# Shaping a minibinder around a methionine of an HMA domain

A methionine on a helix stands out in the binding site of this target, an HMA domain-containing protein from Bacteroidota. Its designed partner is a helical minibinder of 65 residues. All structures and binding outcomes here are computed, not measured.

Target sequence: MLLTGCAENSNKSKQTDINQADNVSVEISIEGMSCMSCVANVKKTLSDLNGIKEVKVSLENKNATLQYNPNIIPIDKIKQSINEIGYNAGTVKTLSQ

Starting binder: SSAADDLRDFLEANPGFPSALKAEVKAIVDSGGSFTRDMLELYADAFPKRPDFQEAVRRIKDEMS

The methionine is target M36, and at the start binder L21, L42, Y43, A46 and F47 gather around it. Binder E41 and D45 form salt bridges with target K43, while the end of binder helix 3 and the following loop lie along target S58, L59 and E60. Every replacement is made in the binder, and each trial starts from, and is compared with, the current lead, the best design so far.

## The surroundings of target M36

Trial 1. What does A20S, in helix 2, do?

Result: Computed binding goes up, and the replacement is kept. Alanine has no stable contact, whereas serine grazes target C35 and M36, so a small polar group seems to suit this edge of the site.

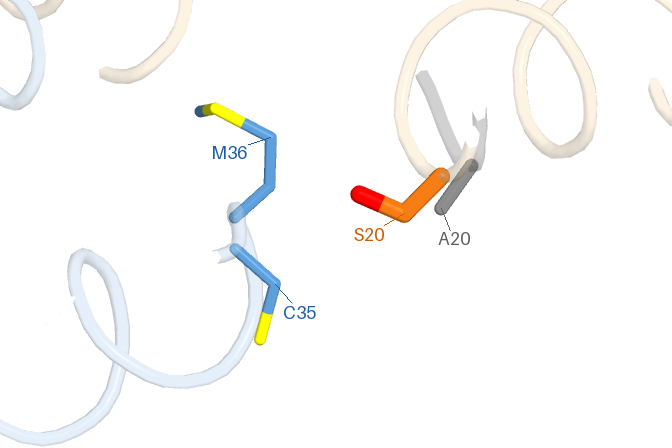
A20S beside target C35 and M36, with the old side chain gray, the new one orange and target residues blue. Here and below, any dashes link polar atoms that lie close in one sampled model; the text goes by what most predictions agree on, which may be fewer bonds.

Trial 2. How does F47S, in the loop after helix 3, fare?

Result: It ranks far worse and is dropped. The phenylalanine rests against target M36, L59 and E60, and with serine the binder cannot be placed reliably. Losing the large nonpolar ring is the likely cause.

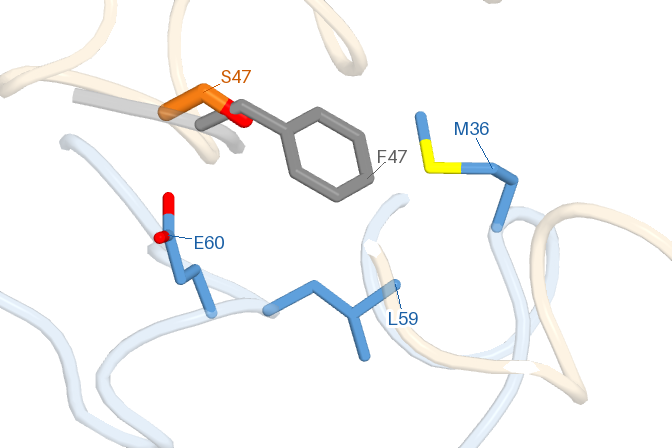
F47S with target M36, L59 and E60.

Trial 3. What happens when S20Y puts a ring on helix 2?

Result: Computed binding goes down sharply, so S20 stays. Tyrosine trades the light touch on target C35 and M36 for packing against L59. Meanwhile binder E41 loses its salt bridge to target K43, and binder F47 leaves M36, suggesting that the bulk shifts the whole binder.

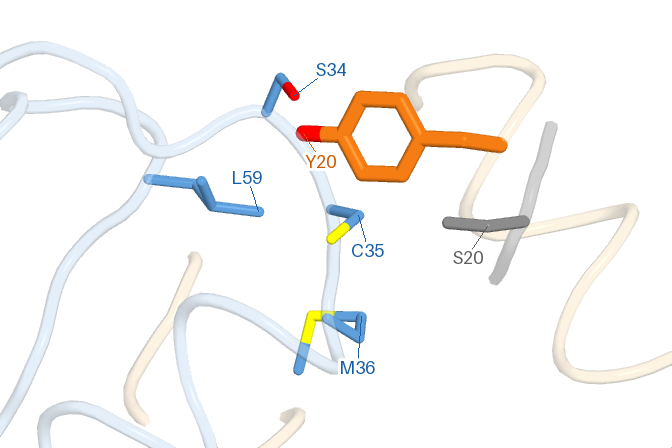
S20Y with target S34, C35, M36 and L59.

Trial 4. What comes of pairing Y43R in helix 3 with K49L in the following loop?

Result: The pair is expected to reduce affinity greatly and is discarded. In the current lead, Y43 lies against target M36, and K49 hydrogen-bonds to target E60 and N61. The variant has no dependable bound model. Either a charge beside the methionine or the loss of a polar loop side chain could be responsible.

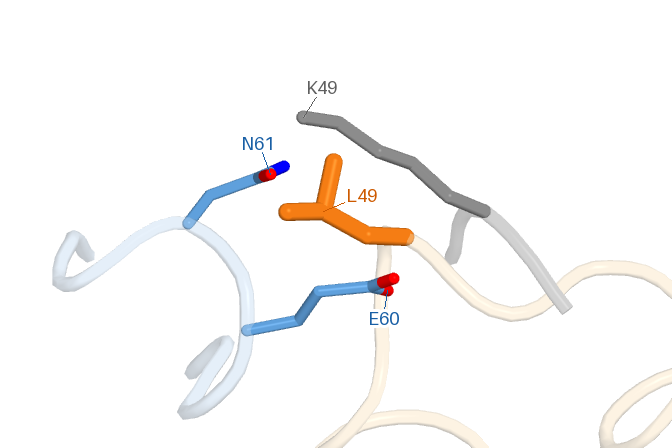
K49L near target E60 and N61, with the variant laid onto the earlier design's pose.

Trial 5. How do S20P and F47I behave together?

Result: The design ranks far worse, and neither is kept. Both original residues touch target M36, and without them the binder's position is uncertain. Proline may disturb helix 2, and branched isoleucine may fit poorly in the ring's place.

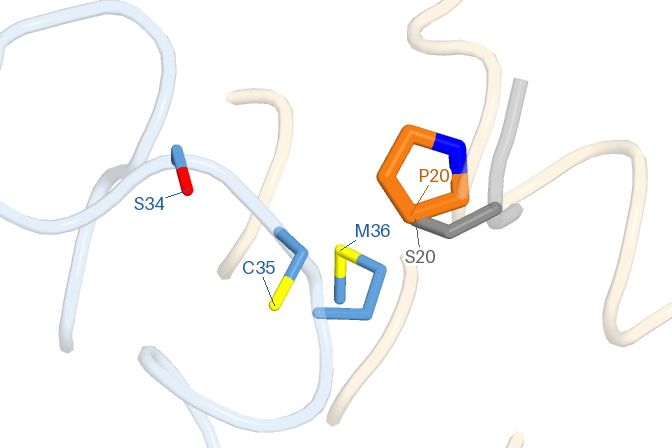
S20P near target S34, C35 and M36, superimposed on the earlier design's pose.

## The binder's loops and target E60

Trial 6. Does the loop replacement T36S make a difference?

Result: Computed binding is essentially unchanged, and the current lead keeps T36. Neither threonine nor serine makes lasting contact with the target.

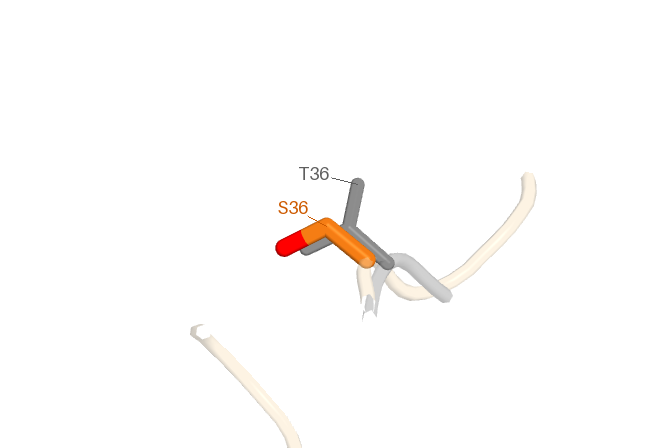
T36S, with no target residue close enough to draw.

Trial 7. What about F47V with R50L, both in the loop after helix 3?

Result: Computed binding goes down steeply, and the current lead stands. F47 fits against target M36, L59 and E60, while R50 only brushes E60. The variant yields no trustworthy complex. Trial 2 makes the missing ring a suspect, though R50L may contribute.

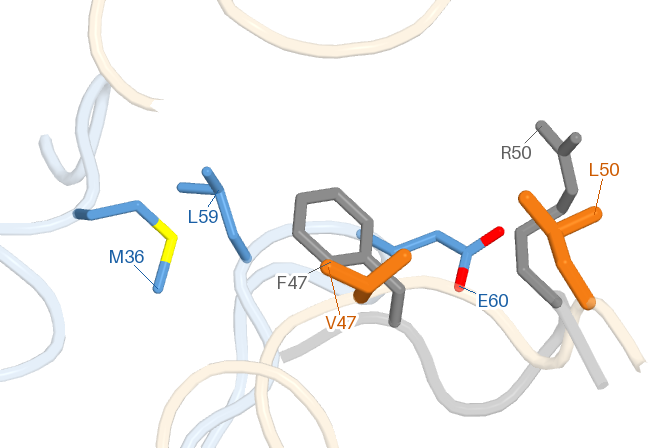
F47V and R50L near target M36, L59 and E60, laid onto the earlier design's pose.

Trial 8. What is the effect of S19E in helix 2 plus K49N in the loop?

Result: The pair is expected to enhance affinity, and both are carried forward. Asparagine preserves lysine's backbone hydrogen bond and packing with target E60, along with its hydrogen bond to N61. Position 19 has no regular partner before or after, so the contacts do not explain the gain.

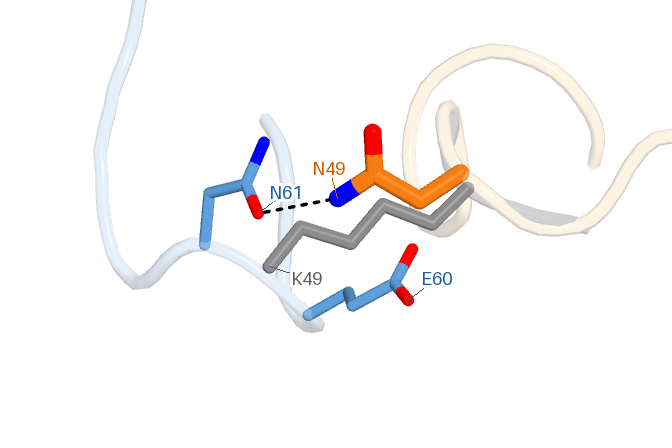
K49N with target E60 and N61.

Trial 9. What follows from A46S, at the end of helix 3, with the reversal N49K?

Result: This ranks far worse, so A46 and N49 remain. Serine retains the backbone-to-backbone hydrogen bonds with target L59 and E60, but loses alanine's packing on M36 and its bonds to V57 and S58. Binder F47 also comes away from target L59. Contacts at position 49 are unchanged, which points toward the serine without isolating it.

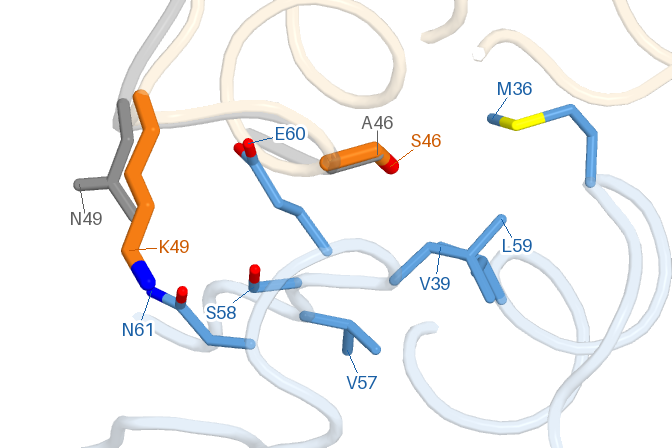
A46S and N49K with target M36, V39 and V57 through N61.

## The helices facing target M36 and K43

Trial 10. How does helix 2 respond to L21M and E24V?

Result: Computed binding goes down a long way, and both are dropped. Methionine meets target M36 as leucine does, but valine loses glutamate's faint contact there. The salt bridge from binder E41 to target K43 also disappears, perhaps because the helices settle differently.

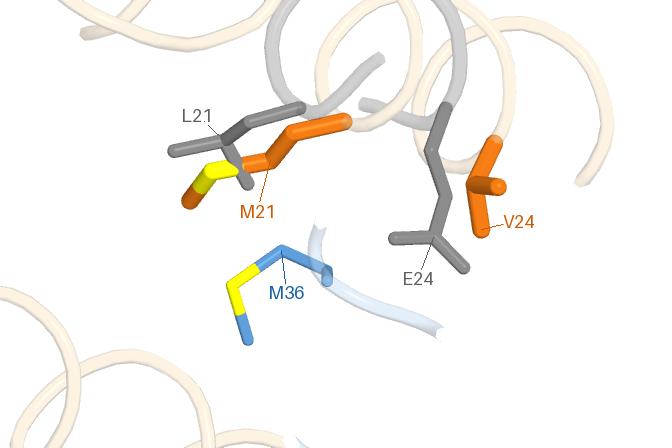
L21M and E24V beside target M36.

Trial 11. What do L42F in helix 3 and M64L in helix 4 bring?

Result: They are expected to reduce affinity substantially and are not kept. L42 nestles among target M36, V39, A40 and K43. Phenylalanine loses the K43 contact, and binder E41 loses its salt bridge to that lysine. Position 64 stays off the interface, so a poorly fitting ring is the likelier explanation.

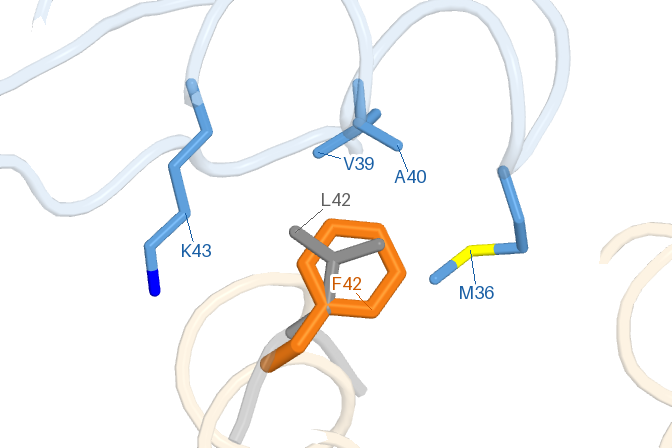
L42F with target M36, V39, A40 and K43.

Trial 12. What does A46Q do on its own?

Result: It ranks far worse, and alanine stays. A46 sits against target M36 while its backbone bonds to the target stretch from V57 to E60. With glutamine no reliable arrangement emerges, probably because so close an approach leaves little room for a long side chain.

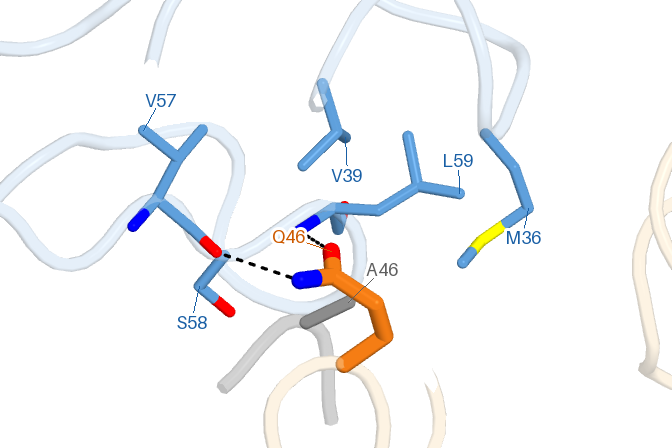
A46Q with target M36, V39, V57, S58 and L59.

## The binder's framework and the rim of the site

Trial 13. How do S34L, in a binder loop, and M64Q, in helix 4, fare?

Result: Computed binding goes up, and both join the current lead. Neither position engages the target steadily, before or after. An effect on the binder's own fold is possible, but the contacts offer no explanation.

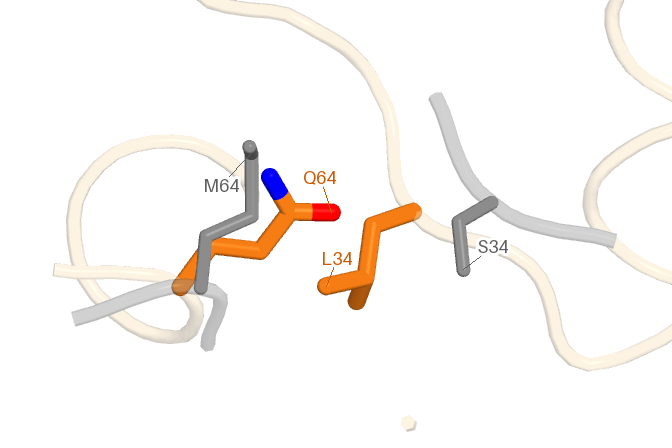
S34L and M64Q, with no target residue near enough to show.

Trial 14. What if neighbours change together, as A46T and F47I?

Result: The variant ranks far worse and is set aside. In the current lead, A46 touches target M36 and bonds through its backbone to S58, L59 and E60, while F47 leans on L59. The variant's placement is unresolved. Both new side chains branch near the backbone and may crowd this junction.

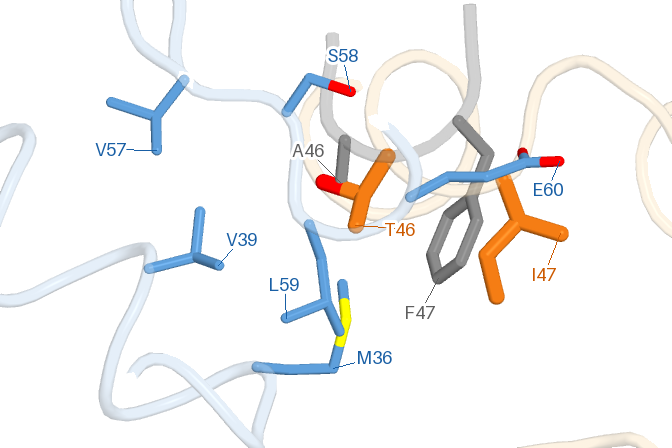
A46T and F47I with target M36, V39 and V57 through E60.

Trial 15. And if F47I is paired with R50L?

Result: Computed binding goes down heavily, leaving the current lead in place. The ring against target L59 and the arginine skimming E60 are both removed, and no convincing complex is predicted. Isoleucine is never tried alone, but nonpolar character by itself seems insufficient at position 47.

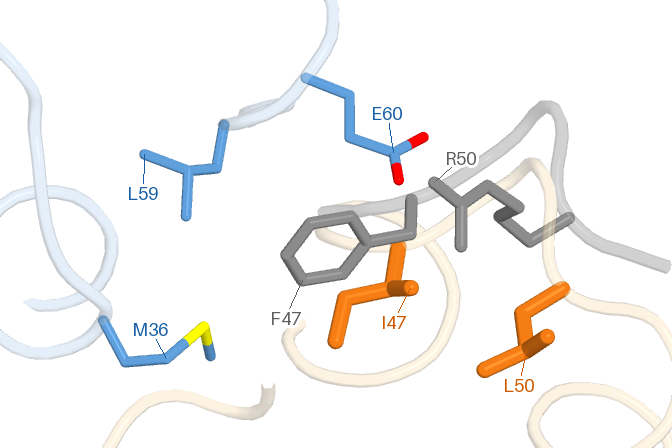
F47I and R50L with target M36, L59 and E60.

Trial 16. What do L42H and R50P do?

Result: The pair is expected to reduce affinity greatly and is rejected. L42 covers target M36, V39, A40 and K43, and R50 just reaches E60, whereas the variant has no well-defined position. Histidine may be too polar for that helical patch, or proline may distort the binder's loop.

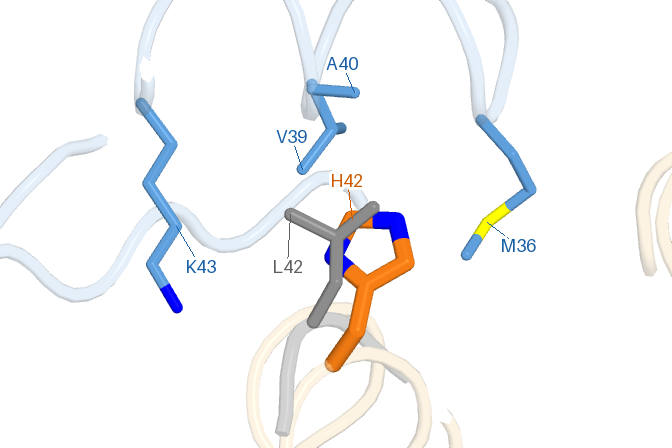
L42H with target M36, V39, A40 and K43.

Trial 17. What happens when S20A restores the starting alanine?

Result: It ranks far worse, so serine is retained. In the current lead, S20 now hydrogen-bonds to the backbone of target M36. Alanine lacks the hydroxyl and holds no contact, which probably accounts for the drop.

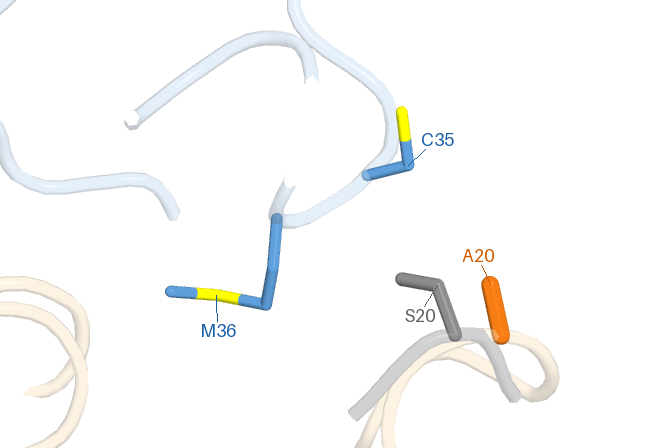
S20A beside target C35 and M36.

Trial 18. How do K22R in helix 2 and V57I in helix 4 affect the design?

Result: It ranks better, and both are kept. Neither position has a persistent target contact in either form, and binder P18 loses its packing against target L59. The contacts leave this gain unexplained.

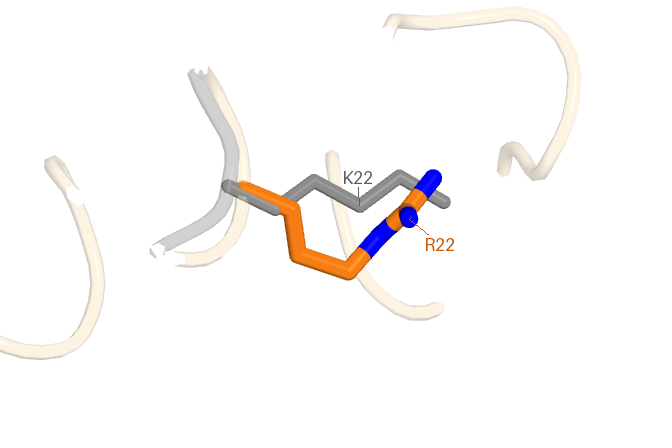
K22R, with no target residue close enough to draw.

## The whole interface

The best design comes from trial 18 and ranks far better than the start. It carries S19E, A20S, K22R, S34L, K49N, V57I and M64Q, and its interface is predicted with confidence.

Final binder: SSAADDLRDFLEANPGFPESLRAEVKAIVDSGGLFTRDMLELYADAFPNRPDFQEAIRRIKDEQS

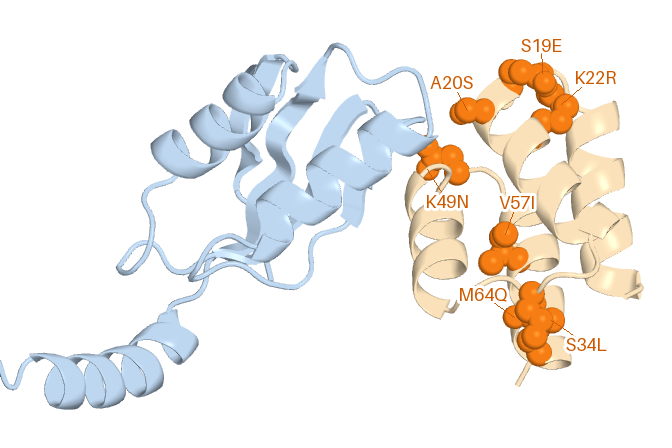
The final complex, with the target pale blue, the binder pale orange and side chains that differ from the start as orange spheres.

What does this target want from a binder? The predictions favor a nonpolar cradle for target M36, built from binder L21, L42, Y43 and A46, with L42 extending over target V39, A40 and K43. They favor a small hydrogen-bonding serine at binder position 20, and acidic E41 and D45 paired with target K43. Along target S58 to N61, they favor a compact alanine at 46 whose backbone can come close, phenylalanine at 47 against L59, P48 against S58 and E60, and a polar residue such as asparagine at 49.

The clearest things to avoid, each computed alone, are tyrosine or alanine at 20, glutamine at 46 and serine at 47. Other replacements at 21, 42, 43, 46 and 47 also rank far worse, though only in pairs, so their individual costs are uncertain. Positions away from the interface appear to leave more room for predicted gains.